# Tuning a minibinder for dihydrofolate reductase

The target is dihydrofolate reductase from Bacillota: MKLTLIVATDKNFGIGINGDMLFYIGDDLKRFKELTMDNIVIMGRRTFEALPNSKELPNRTNIVLSRNKLDLKEGISVSSIDELEDKLGEINPNKEKEEFLIGGGNLVNTLWNYIDKALITIVNKGYEEVDTHIPNLFNDENFEVVSESEEFFDDKNQLKYKFYEFKRRV

The starting binder has 69 residues: LLRRPPTPAERREAFEYIVYNGGDERDPEGVRALAEKHRGEGDDTERARVLIATLEVLARELEAERARR

Structure prediction before any mutation:
Amino acid sequence: MKLTLIVATDKNFGIGINGDMLFYIGDDLKRFKELTMDNIVIMGRRTFEALPNSKELPNRTNIVLSRNKLDLKEGISVSSIDELEDKLGEINPNKEKEEFLIGGGNLVNTLWNYIDKALITIVNKGYEEVDTHIPNLFNDENFEVVSESEEFFDDKNQLKYKFYEFKRRV
Amino acid sequence: LLRRPPTPAERREAFEYIVYNGGDERDPEGVRALAEKHRGEGDDTERARVLIATLEVLARELEAERARR
Repeated sequence: MKLTLIVATDKNFGIGINGDMLFYIGDDLKRFKELTMDNIVIMGRRTFEALPNSKELPNRTNIVLSRNKLDLKEGISVSSIDELEDKLGEINPNKEKEEFLIGGGNLVNTLWNYIDKALITIVNKGYEEVDTHIPNLFNDENFEVVSESEEFFDDKNQLKYKFYEFKRRV
Repeated sequence: LLRRPPTPAERREAFEYIVYNGGDERDPEGVRALAEKHRGEGDDTERARVLIATLEVLARELEAERARR
């Protein structure tokens, strides 16, 4: 199982405060949609419930990992890492679709060793009140930066940010 | 309609809804269409009502912004 992590962080790899995202950047959200469209998205229960009106993301295969199975209208509920791996082998046997891990922080940390690629939006601001982090990919010797964008500016939030791609070293 | 301004969290949810449903958050007519589509689904929960009302607020804000330019 090789997963692509896709998340937005502050400059300290913080991703949330009390279950909420730190910021919303419109072009980042559109990038997320474009990258994940027609692929597989994997999330924890709290991340699913935080989606607009607790509905599956449209035009993507939604998998929710939760110890207690959810009654999903169109998505797939799995209750263990083994069940997730079996389900991915069933629905994506040829790996033609990309398998995105989208959050939350507990699930990202639980599945860290399965992450082969990370598409990270990093805002150039630290938030002190952050209570949820992922590991610092710049300091992880198992990962290397393979792409770094130019710096962008989000007028609405007055935030500078970059897109990074990290790849697990072979 | 909300009798109060949407909270930051409510604005984020509406924005995500617009983007995830292929909408353009700068298009007030499109945002209103999404509000009407969601209303037509018959979900009468508080969360659904707040989402619909927030989409309508966003559309009005976009119309006002367009009028100033």

The site spans target residues D20 to K33 and E49 to R60, where nonpolar L29, F32, P52 and L57 lie among polar and charged neighbours. The binder lays helix 1 across it, with further contacts from its loops and helices 2 and 3. Every structure and binding outcome here comes from computation, with nothing measured.

Each trial mutates the current lead, initially the starting binder, and is compared with it. Mutations stay only when the lead changes.

## R to L at position 12, D to P at position 43

Q: What happens when helix 1 and a loop change together?

A: Predicted affinity is far lower, and no reliable pose emerges. Binder R12 forms a salt bridge with target D20 and rests on Y24, while binder D43 hydrogen-bonds to target N53. The replacements lack those charged groups, and proline may distort the loop. Either mutation could be responsible.

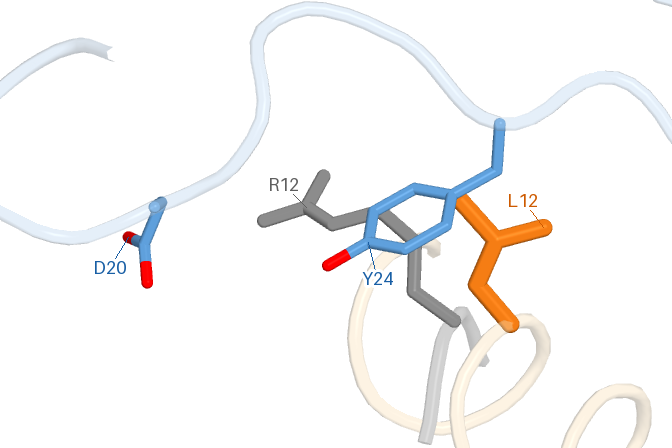
R to L at position 12 near target D20 and Y24, with the old side chain gray, the new one orange and target residues blue. The close-ups each come from a single predicted structure, whose polar contacts are dashed; a bond that most other predictions lack is treated as absent in the text.

## N to F at position 21, V to T at position 50

Q: How does this pair in helices 1 and 3 fare?

A: Predicted affinity is higher, and the pair becomes part of the current lead. Binder N21 only grazes target P58, whereas F21 lies against K55 and P58. Binder Y17 and the V19 backbone gain hydrogen bonds to target K55 and K33, respectively. Position 50 has no lasting contact either way, so the ring is the likelier cause, though it is not tested alone.

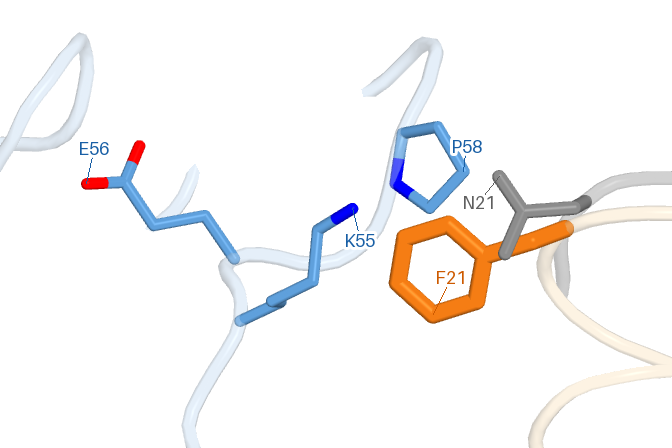
N to F at position 21, with target K55, E56 and P58.

## Y to E at position 20, E to R at position 25

Q: What follows from changing the charge at two positions?

A: A much weaker binder is expected, and its placement is uncertain. Binder Y20 covers target F32, P52 and L57, a nonpolar surface ill suited to glutamate. In the loop, binder E25 pairs with target K30, which arginine would repel. Both explanations are plausible.

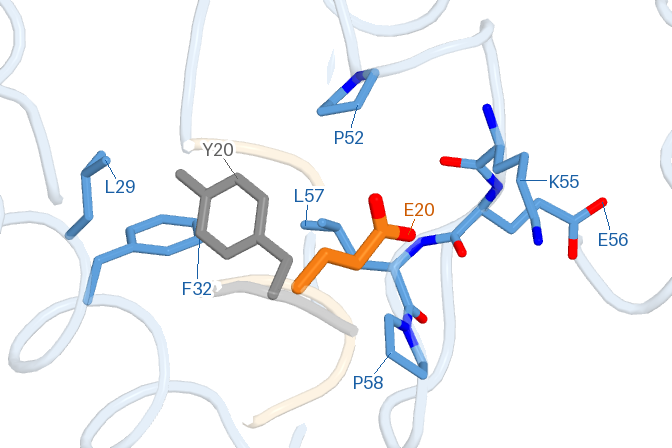
Y to E at position 20, overlaid on the earlier pose, with target F32, P52 and L57.

## E to V at position 16, R to F at position 47

Q: What do valine in helix 1 and phenylalanine in helix 3 do?

A: Predicted affinity falls steeply, with no trustworthy pose. Binder E16 rests on target Y24 and P52. Binder R47 lies against target N53 and hydrogen-bonds to S54 and the backbone of E49 and L51. Phenylalanine cannot make those bonds, although valine may also contribute.

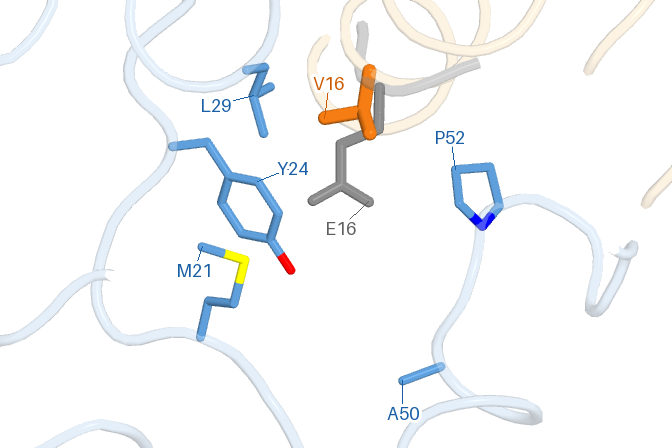
E to V at position 16, with target Y24, L29 and P52.

## G to A at position 30, R to A at position 32

Q: How do two alanines in helix 2 fare?

A: Predicted affinity is about the same, so the lead stands. Neither binder position keeps steady contact with the target, before or after, which probably explains the tolerance.

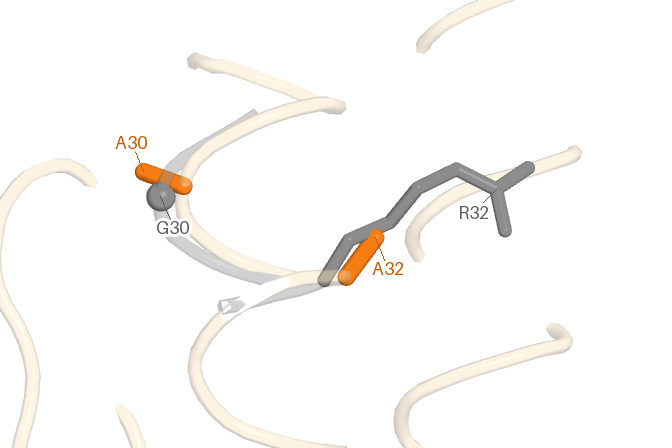
G to A at position 30 and R to A at position 32, with no target residue near enough to draw.

## E to R at position 16, F to N at position 21

Q: What comes of adding arginine while restoring asparagine?

A: This variant is expected to be a weaker binder. Binder R16 keeps target Y24 and P52 and adds a hydrogen bond to the A50 backbone. However, binder N21 merely brushes target P58, and the hydrogen bonds to target K55 and K33 vanish. Losing the ring may be the cost, but arginine's share is unknown.

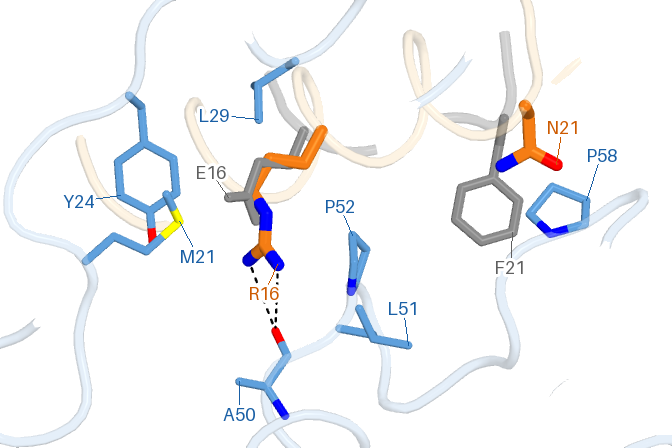
E to R at position 16 and F to N at position 21, with target Y24, A50, P52 and P58.

## E to V at position 16, R to L at position 47

Q: What if the valine is paired with leucine?

A: Predicted affinity is much lower. Binder V16 retains target Y24 and P52 and adds L29. Binder L47 still meets target N53 but makes none of arginine's hydrogen bonds, making position 47 the main suspect.

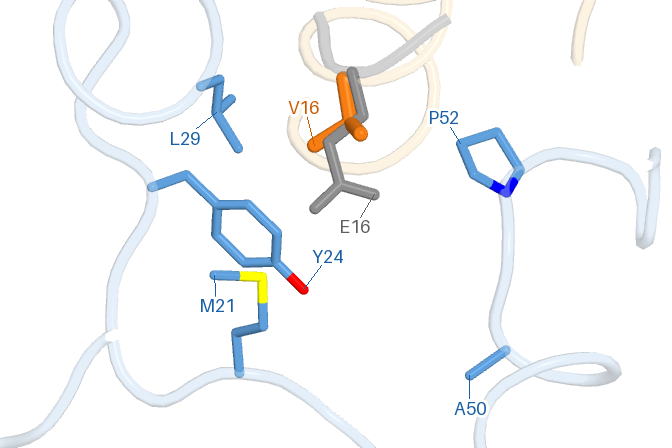
E to V at position 16, with target Y24, L29 and P52.

## E to M at position 16, A to Q at position 48

Q: How does the binder take methionine in helix 1 and glutamine in helix 3?

A: Predicted affinity is lower. Binder M16 adds target M21 to its contacts with Y24 and P52, while Q48, like the alanine, scarcely reaches target N53. Binder D43 loses its hydrogen bond to that asparagine, which may outweigh gains elsewhere. Neither mutation can be singled out.

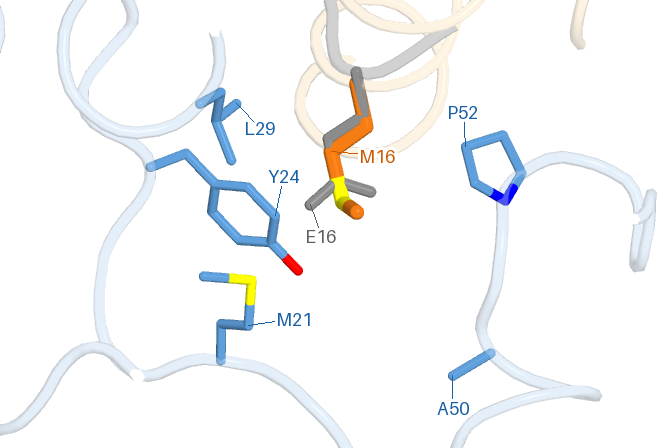
E to M at position 16, with target M21, Y24 and P52.

## R to M at position 12

Q: What does methionine do early in helix 1?

A: Predicted affinity holds about level, and the lead stays. In the current lead, binder R12 rests on target Y24 without its earlier salt bridge. Methionine keeps that contact, suggesting the charge is dispensable.

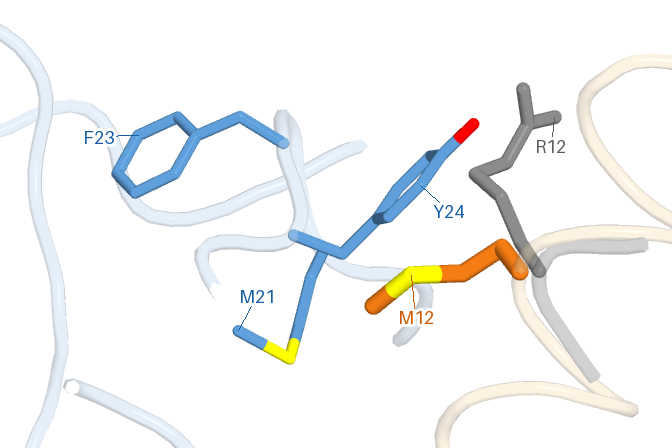
R to M at position 12, with target M21, F23 and Y24.

## R to Y at position 12

Q: And an aromatic ring in the same place?

A: Again, predicted affinity is essentially unchanged. Binder Y12 also leans on target Y24. This tolerance hints that the earlier loss with leucine owes more to the proline at binder position 43.

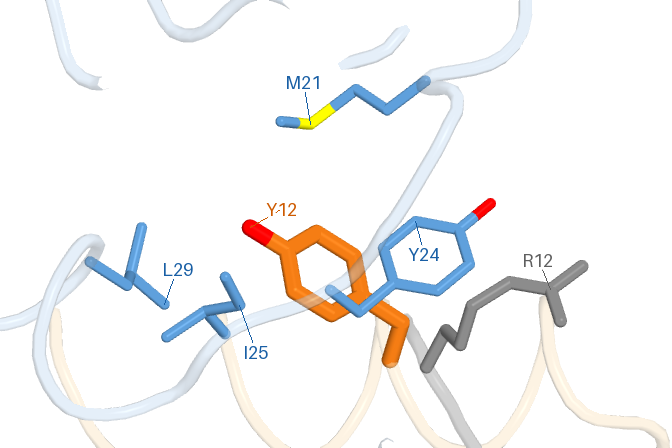
R to Y at position 12, with target M21, Y24 and L29.

## Y to W at position 20

Q: What does a larger ring in helix 1 do?

A: The variant is expected to be a stronger binder and becomes the current lead. Binder W20 keeps tyrosine's contacts with target F32, P52 and L57, and adds both packing against L29 and a hydrogen bond to its backbone. The indole probably suits this patch by combining a broad nonpolar face with an NH donor.

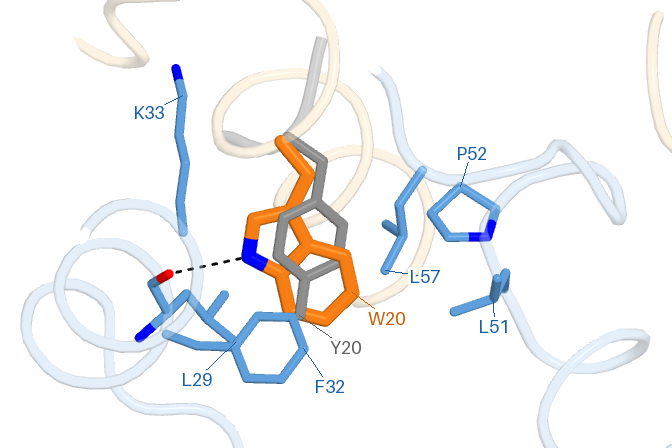
Y to W at position 20, with target L29, F32, P52 and L57.

## R to G at position 47

Q: What happens when this helix 3 side chain is removed?

A: Predicted affinity drops sharply. Binder G47 hardly reaches target N53, and the hydrogen bonds to E49, L51 and S54 are gone. This lone mutation isolates position 47. Since phenylalanine and leucine also accompany large losses, arginine's reach and donor groups seem to matter more than bulk.

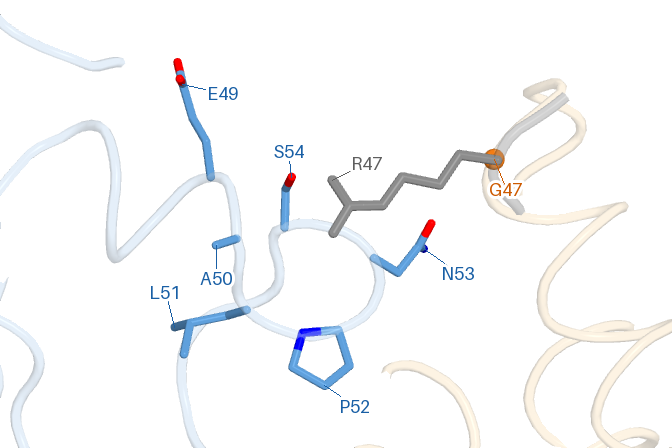
R to G at position 47, with target E49, L51, N53 and S54.

## Y to I at position 17, F to V at position 21

Q: How do two branched side chains in helix 1 fare?

A: A far weaker binder is expected, with no dependable pose. Binder Y17 rests on target P52 and hydrogen-bonds to K55, while binder F21 now spans target P52 and K55 through P58. The smaller replacements probably cannot cover this surface, though their separate effects are unknown.

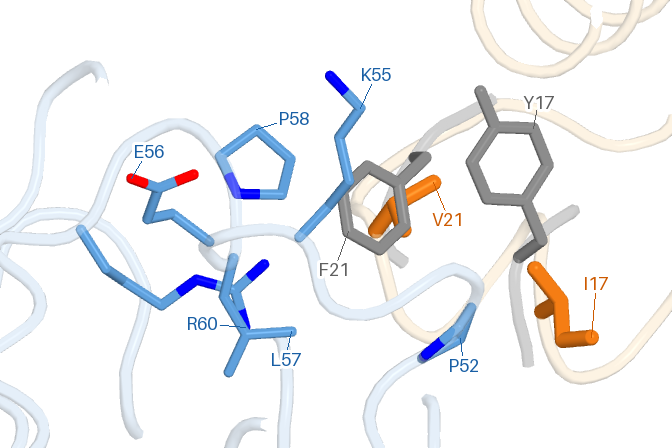
Y to I at position 17 and F to V at position 21, with target P52 and K55 through P58.

## F to L at position 15

Q: What does leucine do in place of this helix 1 ring?

A: Predicted affinity barely moves, so the lead stands. Binder F15 touches target Y24, G26 and L29, and leucine keeps only Y24. Binder W20 loses its hydrogen bond but gains contact with target K33 and P58, which may compensate.

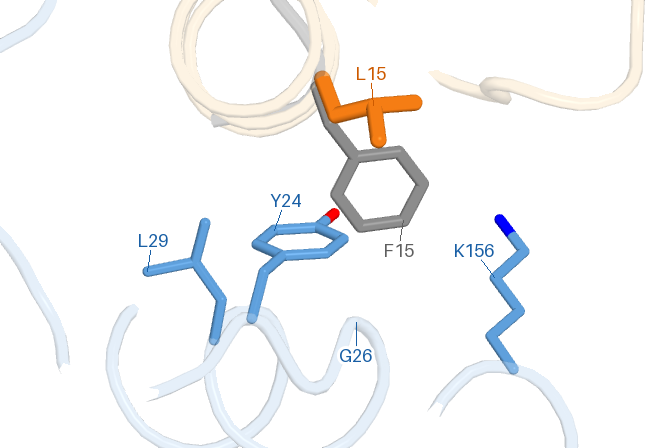
F to L at position 15, with target Y24, G26 and L29.

## F to R at position 21

Q: What about a positive charge here?

A: Predicted affinity is lower. Of the ring's broad contacts, binder R21 keeps only the packing on target P58, and it puts its charge near target K55. Binder Y17 and W20 also lose their hydrogen bonds. Lost coverage and repulsion probably both count.

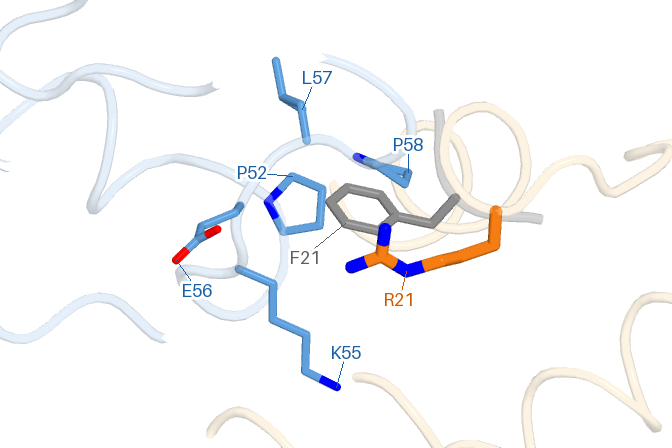
F to R at position 21, with target P52 and K55 through P58.

## V to N at position 19

Q: How does an amide fare at this helix 1 position?

A: It is expected to make a weaker binder. Binder V19 nestles against target L29 and K30, with its backbone hydrogen-bonded to K33. Asparagine keeps L29 but trades the rest for a hydrogen bond to K30, apparently a poor exchange for nonpolar contact.

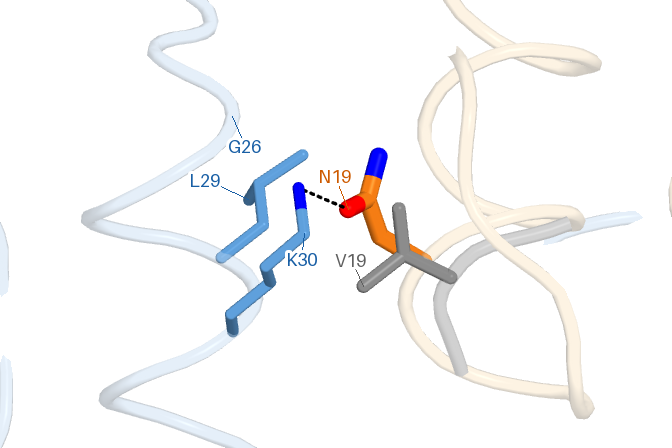
V to N at position 19, with target G26, L29 and K30.

## E to M at position 16

Q: What does this methionine do on its own?

A: Predicted affinity is about the same, and the lead stays. Binder M16 keeps glutamate's contacts with target L29 and P52 and adds Y24. This casts suspicion on binder Q48 in the earlier pair, although the lead has changed since.

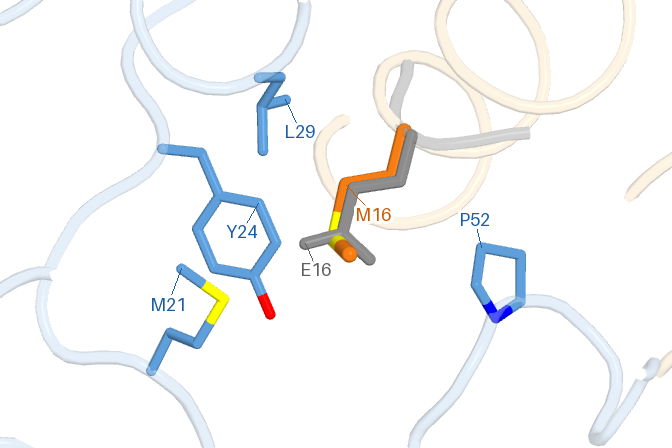
E to M at position 16, with target Y24, L29 and P52.

## H to L at position 38

Q: What follows from placing leucine in helix 2?

A: Predicted affinity is higher, making this the current lead. Binder H38 lies against target N53 and hydrogen-bonds to it, whereas leucine only skims N53 and K55. The contacts do not explain the gain.

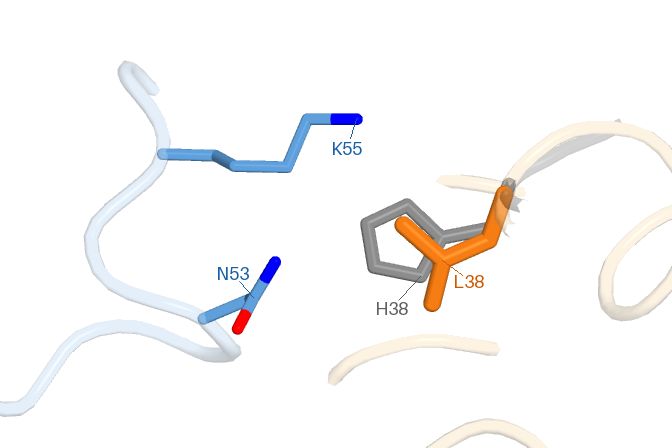
H to L at position 38, with target N53 and K55.

## The final design

The best design overall is: LLRRPPTPAERREAFEYIVWFGGDERDPEGVRALAEKLRGEGDDTERARTLIATLEVLARELEAERARR

It carries Y to W at position 20, N to F at position 21, H to L at position 38 and V to T at position 50. Its modelled interface is confident, and its predicted affinity is far higher than the starting binder's.

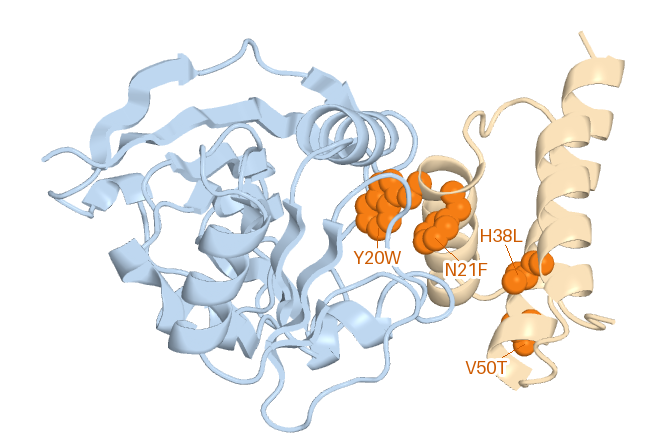
The final complex, with the target pale blue, the binder pale orange and side chains that differ from the start as orange spheres.

## What this target wants

The predictions favor a nonpolar, aromatic face on helix 1: binder W20 over target L29, F32, P52 and L57, binder F21 along target K55 to P58, and binder V19 against target L29 and K30. They also favor arginine at binder position 47, hydrogen-bonding to target S54 and the nearby backbone, and leucine over histidine at position 38.

Binder Y17, E25 and D43 seem worth keeping for their polar contacts with target K55, K30 and N53, respectively, though none is tested alone. Binder positions 12, 15, 16, 30 and 32 tolerate some substitution.

The predictions argue against replacing binder R47, shrinking the rings at binder positions 17 and 21 together, putting positive charge beside target K55, or giving up nonpolar contact at binder position 19 for a hydrogen bond.